Nanobody mutants against Clostridium 50S ribosomal protein L7/L12

Target, 50S ribosomal protein L7/L12 from Clostridium: MVQNKFLQFLSLTKKAGHLIEGYNKCEEAVIKKTVYAVIISCDASENSKNKFKVKCEKNNIPFIEGYNEKELGSVLGREFIKILAVKNEGMANKLLKLWNDSQEH

Starting binder, a nanobody (VHH): EVQLVESGGGLVQPGGSLTLSCAASGFTFSNNVLAWYRQAPGKKRELVAFITTEGRTYYMDSVKGRFTISRDNAKNSVYLQMNSLRAEDTAVYYCAAFDVRSDDDSWGQGTLVTVSS

Backbone model:
């Protein structure tokens, strides 16, 4: 059984075709409000994290800062992942709930 | 209480077919991503197939074209049609339900599929 429920469900979200990967595509999707959550790695540059946090706040899109680039990449079949956006509302809501639950413990 | 019960496992010859069923009690499947996992002796549990709330499907590479996942929300059931079975498909198969409204997931106890001459 996968040890981390968030990363397990993120993998399902990718396999369902509901993830956008990469800075420019995620930025465009946030501005157009075609995504329901953004996930940025904790070791992305401070400049990138701050820019996306501001854009997400302006567009009322939840923002998750968590897991390092290798953890996100490994789960998704990539070497490194800095930023992801979720284009399915239901799966985004579950990811947010899994994230919030993990932070309260 | 929420329960998932798998059925339909058994012994089958290579090239044969089986249909696995998983029924839920205590909740409706409509807000769930539904999945089948399997675990062979001495191996890690692996994702076989899933179907999203809107009907998108995923299959692991080794079962594409041979297995079909389907759901019947009215019967609170998910199915795995397994055709052209091979010895490497031998495993305990588990049903899983991931409710998109909660952080809790539901798992069945498993049903054994043995593919042998």
């Amino acid at each position: 059984m996968v040890q981390n429920k968030f990363l397990q469900f993120l993998s399902l979200t990718k396999k369902a075709g509901h993830l956008i990967e990469g800075y420019n595509k995620c930025e465009e999707a946030v501005i157009k409000k075609t995504v329901y959550a953004v996930i940025i790695s904790c070791d992305a540059s401070e400049n990138s994290k701050n820019k996306f946090k501001v854009k997400c706040e302006k567009n009322n899109i939840p923002f998750i800062e968590g897991y390092n680039e290798k953890e996100l990449g490994s789960v998704l079949g990539r070497e490194f992942i800095k930023i992801l956006a979720v284009k399915n509302e239901g799966m985004a809501n579950k990811l947010l709930k899994l994230w919030n639950d993990s932070q309260e413990h | 209480e929420v329960q998932l019960v798998e059925s339909g496992g058994g012994l089958v010859q290579p090239g044969g077919s089986l249909t696995l069923s998983c029924a839920a009690s205590g909740f409706t499947f409509s807000n769930n991503v539904l999945a089948w996992y399997r675990q062979a002796p001495g191996k890690k549990r692996e994702l076989v197939a899933f179907i999203t709330t809107e009907g998108r499907t995923y299959y692991m590479d080794s079962v594409k074209g041979r297995f079909t996942i389907s759901r019947d929300n009215a019967k609170n059931s998910v199915y795995l049609q397994m055709n052209s079975l091979r010895a490497e498909d031998t495993a305990v198969y588990y049903c899983a339900a991931f409710d998109v409204r909660s952080d809790d997931d539901s798992w069945g106890q498993g049903t054994l599929v043995t593919v042998s001459s």

The site is mostly helical and combines a nonpolar patch with charged and polar surroundings. Numbering is sequential along each chain, with no antibody scheme. Target F9, L12, K15 and A16 form a surface covered by binder V33, L47, F50, Y58 and F98. The binder's CDR2 loop also reaches target loop residues H18 and N88, while CDR3 follows the target helix from G90 to D101, making polar contacts with K94. All structures and binding effects here are model predictions, and experiments might show something different.

F98Y, in CDR3, scores above the starting design. The tyrosine ring lies against target F9, L12 and K94, as the phenylalanine does, so the hydroxyl is added with the aromatic contacts intact. Elsewhere, the backbone of binder D104 gains a hydrogen bond to target K94, and binder framework residue Y37 loses its bond to target Q8. The benefit may come from a better-seated CDR3. This mutant becomes the working design.

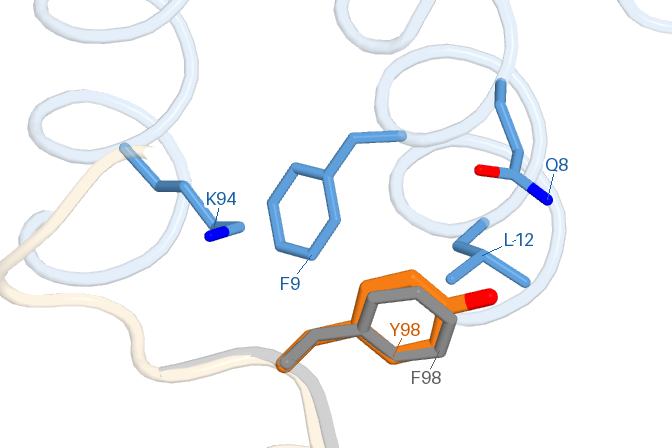
F98Y with target Q8, F9, L12 and K94, showing the old side chain in gray, the new one in orange and target residues in blue. In every panel, a dashed line is a polar contact in that particular model; the description keeps to bonds found in a majority of the models.

With Y98T, predicted affinity falls sharply. The nanobody adopts a different pose, in which threonine touches and hydrogen-bonds to target N47, replacing the tyrosine's contacts with target F9, L12 and K94. A short, polar side chain probably cannot cover the nonpolar patch well enough to hold the original arrangement. The working design keeps Y98.

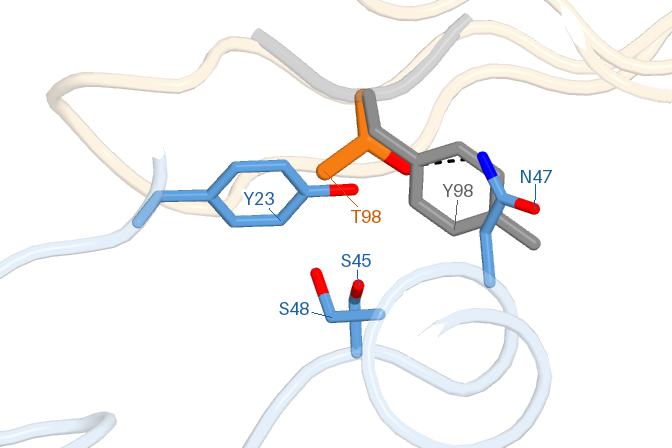
Y98T with target Y23, S45, N47 and S48, the old binder overlaid on the new pose.

D105Y, further along CDR3, is predicted to destabilize the complex severely. Aspartate forms a salt bridge with target K94, whereas the tyrosine mutant cannot be placed on the target with confidence. Losing the negative charge beside a lysine is a plausible cause, though the bulk of the ring may contribute.

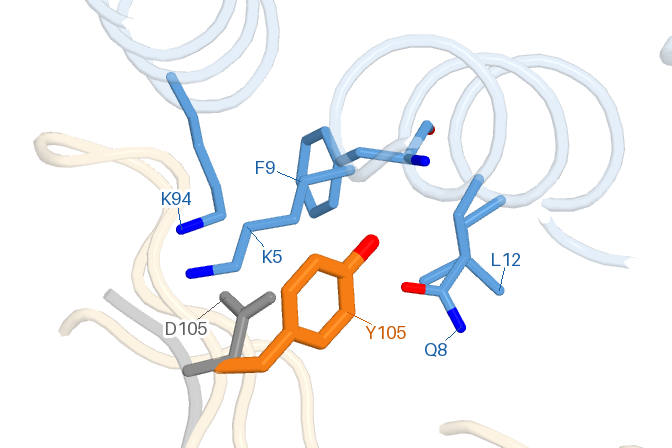
D105Y overlaid on the earlier pose, with target K5, Q8, F9, L12 and K94.

The CDR3 mutant S102D scores far below the working design. Serine hydrogen-bonds to target K94 through its backbone, and with aspartate the model finds no reliable binding mode. Aspartate has the same backbone groups, so that contact alone does not explain the result. Another acid in an already acidic loop may alter its shape.

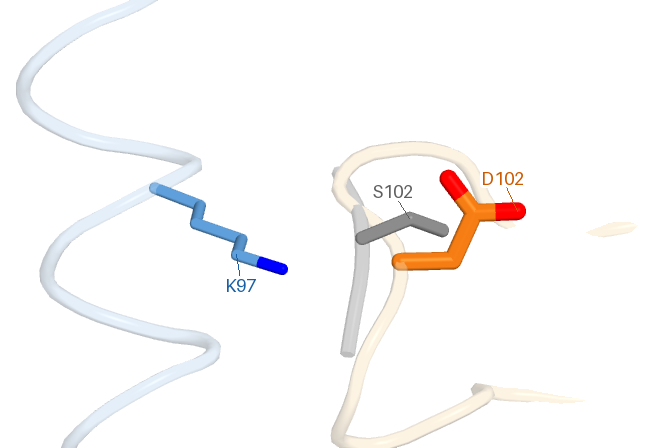
S102D shown with target K97.

V33L, in CDR1, makes the nanobody less likely to bind, by the model. Valine rests against target F9, while leucine gives up that contact and only grazes target L12 and M91. Both side chains are nonpolar, which suggests that shape matters here, with the compact valine fitting the ring better. Valine stays.

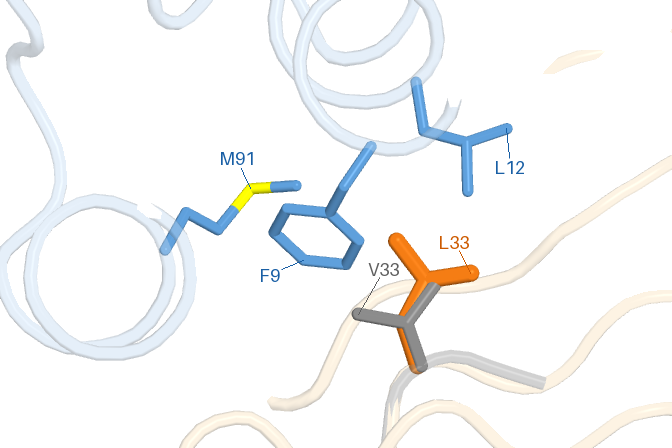
V33L among target F9, L12 and M91.

Predicted affinity falls steeply with Y58R in CDR2. The tyrosine lies along target K15, and the arginine mutant has no dependable placement. An aromatic ring suits the hydrocarbon stretch of a lysine side chain. Arginine would remove that ring and bring a positive charge near another, and either effect could account for the loss.

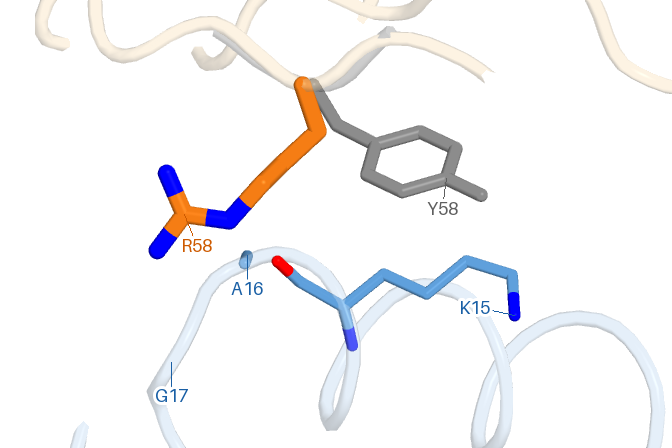
Y58R superimposed on the earlier pose, with target K15, A16 and G17.

F50W, also in CDR2, scores far below the working design. Phenylalanine fits against target L12, K15 and A16, but with tryptophan the arrangement of the complex is uncertain. The mutation keeps aromatic character, so the likely problem is size: a fused ring system may not fit a space that phenylalanine already fills.

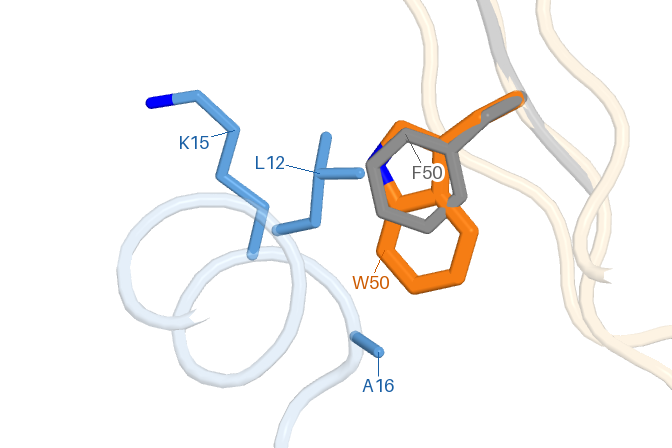
F50W laid over the earlier pose, beside target L12, K15 and A16.

The CDR2 mutation R56K is predicted to destabilize the complex. Arginine hydrogen-bonds to the backbone of target A16 and leans against target H18. Lysine keeps the hydrogen bond and the positive charge, but settles against A16 instead of the histidine. The flat guanidinium group of arginine probably makes a better partner for that ring, and R56 is retained.

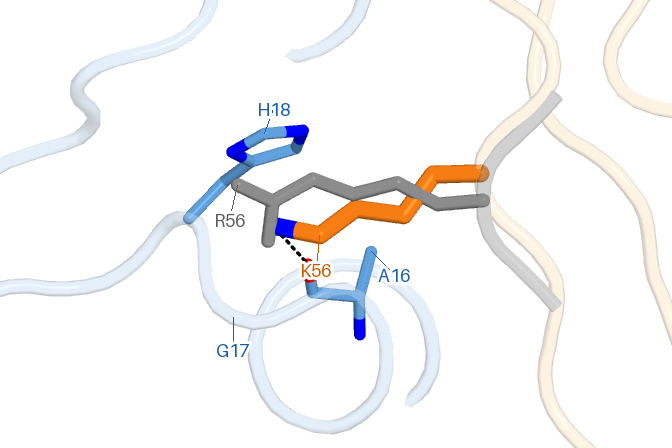
R56K with target A16, G17 and H18.

E54F, in the same loop, leaves the nanobody much less likely to bind, by the model. In the working design, glutamate hydrogen-bonds to target H18. The mutant yields no trustworthy complex to compare. A phenylalanine side chain cannot make that bond, which suggests that this polar part of the site needs a polar partner.

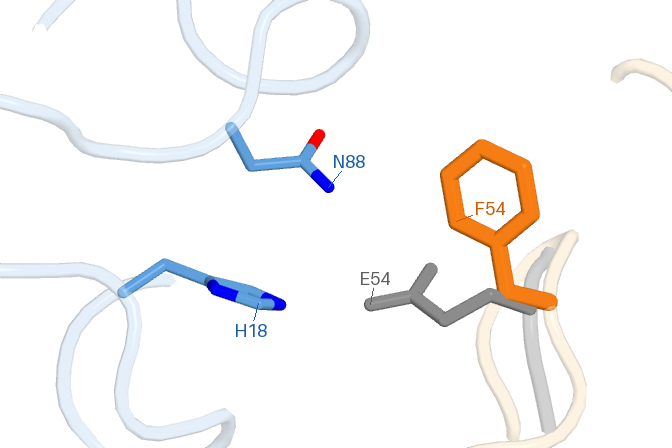
E54F near target H18 and N88.

For T52W, in CDR2 as well, predicted affinity falls by a wide margin. Threonine only brushes target A16, and the model cannot settle where the tryptophan mutant sits. With so little direct contact to lose, crowding or a distorted loop seems the likelier cause. A lightly engaged position does not necessarily have room for a large residue.

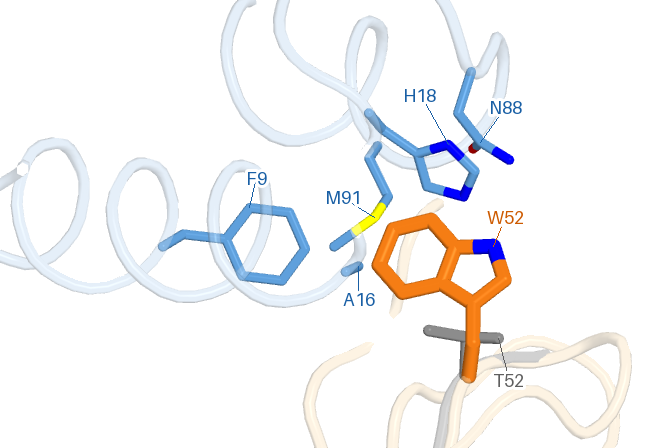
T52W overlaid on the earlier pose, with target F9, A16, H18, N88 and M91.

D105P, in CDR3, scores far below the working design. Proline cannot supply the aspartate's salt bridge to target K94, and no convincing bound structure emerges. Proline also restricts the backbone, but tyrosine fares badly here without that restriction. The simplest reading of both mutants is that the negative charge matters.

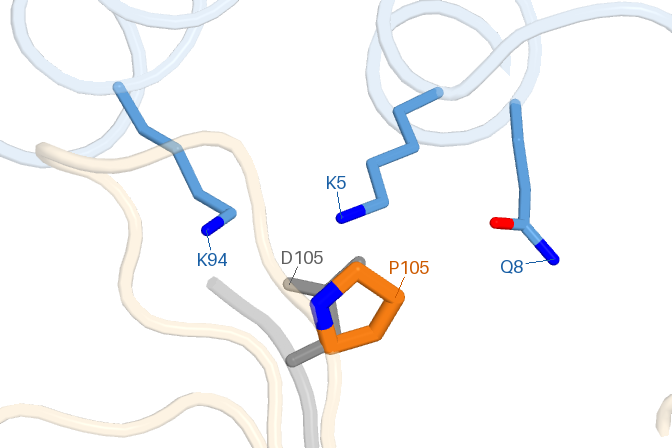
D105P superimposed on the earlier pose, with target K5, Q8 and K94.

D103P, in CDR3, is predicted to stabilize the complex. Aspartate touches target L98 and D101, which puts like charges close together. Proline keeps those contacts, adds one with target K97 and carries no charge. Relief of repulsion probably helps, as may a nonpolar ring against the helix and a stiffer loop. Although binder Y98 loses its contact with target K94, the working design now carries F98Y and D103P.

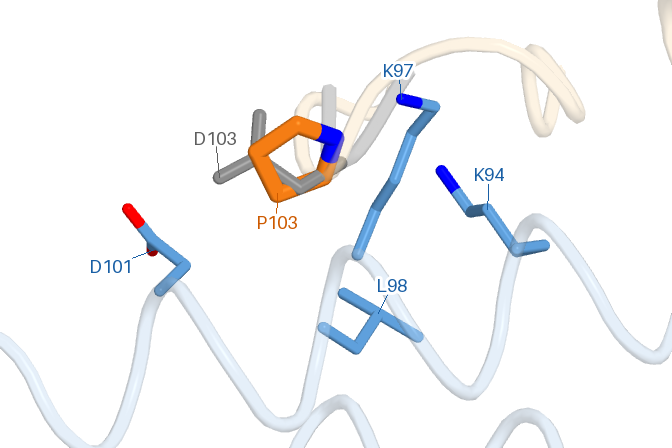
D103P alongside target K94, K97, L98 and D101.

The Y98L mutant is far less likely to bind than this working design, by the model. Tyrosine covers target F9 and L12, while leucine makes only a glancing contact with L12. Binder V33 also loses target F9, and the backbone of binder D104 loses its hydrogen bond to target K94. Together with Y98T, this suggests that the position needs an aromatic ring, which may also keep neighboring contacts aligned.

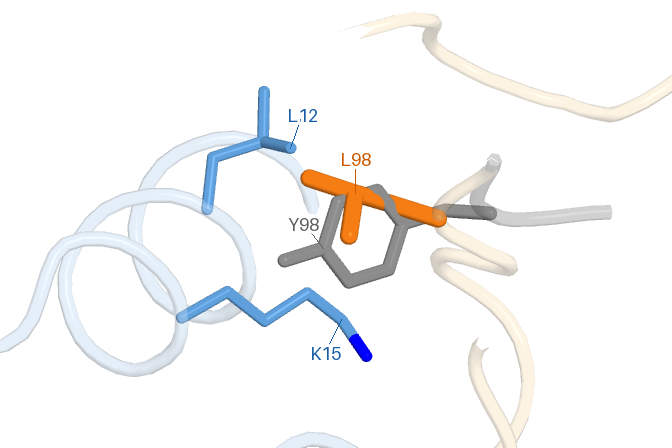
Y98L with target L12 and K15, the old binder overlaid on the new pose.

With D104S, in CDR3, predicted affinity falls sharply. The aspartate's backbone hydrogen-bonds to target K94, and the serine mutant's position on the target is unresolved. Serine could in principle make the same bond, so the contacts leave the loss unexplained. The acidic side chain may help shape the loop or complement nearby target lysines.

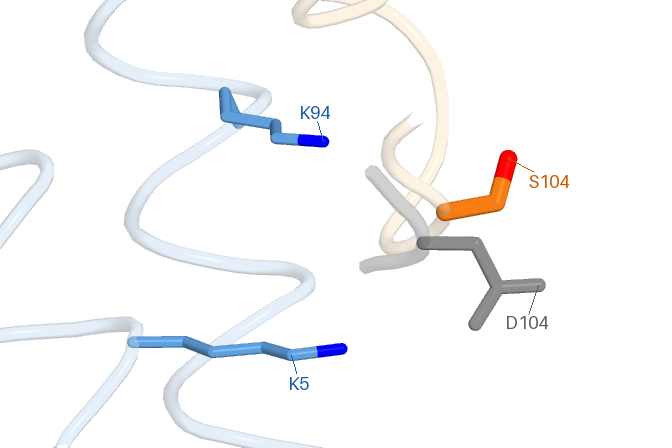
D104S shown with target K5 and K94.

D99E, another CDR3 mutation, scores about level with the working design. Glutamate preserves both the negative charge and the backbone hydrogen bond to target K94. An extra methylene apparently matters little where the contact runs through the main chain. The working design keeps D99.

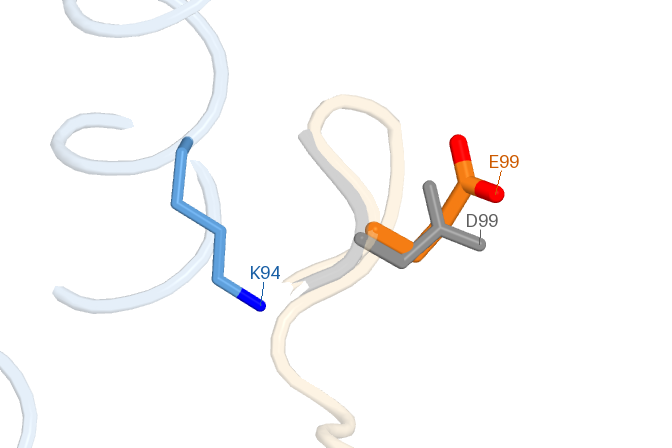
D99E beside target K94.

Predicted affinity rises with V100L in CDR3. Valine touches target G90 and shares a main-chain hydrogen bond with target K94. Leucine reaches further, nestling among target F9, G90, M91 and K94. The hydrogen bond is no longer seen, and binder V33 loses its contact with target F9, but the wider nonpolar coverage appears to outweigh these losses. V100L joins the working design.

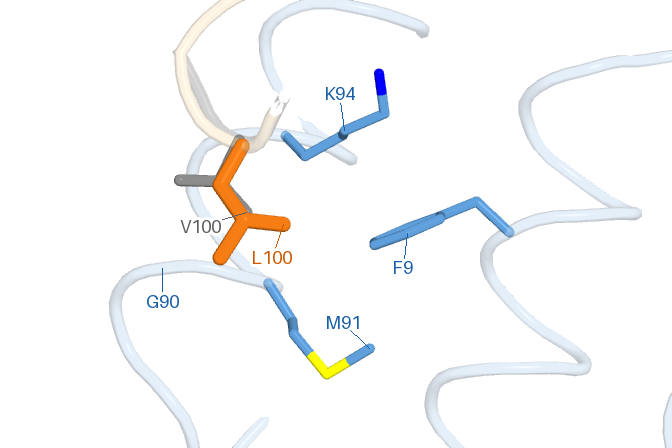
V100L among target F9, G90, M91 and K94.

The best design overall carries F98Y, V100L and D103P, all in CDR3. It scores far above the starting design, and its interface is predicted with confidence.

Final sequence: EVQLVESGGGLVQPGGSLTLSCAASGFTFSNNVLAWYRQAPGKKRELVAFITTEGRTYYMDSVKGRFTISRDNAKNSVYLQMNSLRAEDTAVYYCAAYDLRSPDDSWGQGTLVTVSS

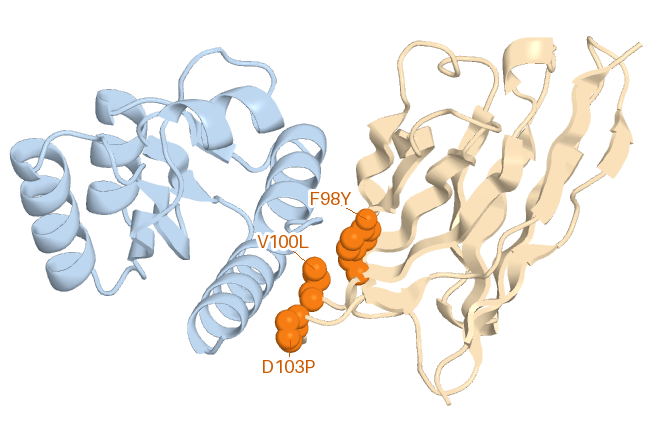
The whole final complex, with the target in pale blue, the binder in pale orange and the side chains changed by F98Y, V100L and D103P as orange spheres.

The predictions favor a binder that covers the target's nonpolar patch with closely fitted side chains. Binder position 98 does best with an aromatic ring against target F9 and L12, tyrosine ahead of phenylalanine. Leucine is preferred at binder position 100, where it reaches target F9 and M91, whereas the shorter valine is preferred at 33. Binder F50 and Y58 supply rings along the target surface from L12 to A16, beside the untested framework residue L47.

Target K94 is the center of the modelled polar contacts. It hydrogen-bonds to the backbones of binder D99, S102 and D104 and forms a salt bridge with binder D105. The predictions favor serine at 102 and aspartate at 104 and 105, with either acid at 99. At binder position 103, facing target D101, they prefer uncharged proline. Target H18 is best served by binder E54 and R56, with the glutamate also bonding to target N88 in the final complex.

The model disfavors like charges opposite target K15 or D101, tryptophan at binder positions 50 and 52, loss of the ring at 98, and removal of the acid at 54, 104 or 105. CDR3 residues that bond only through their backbone also call for caution, since changing their side chains can still greatly lower predicted affinity.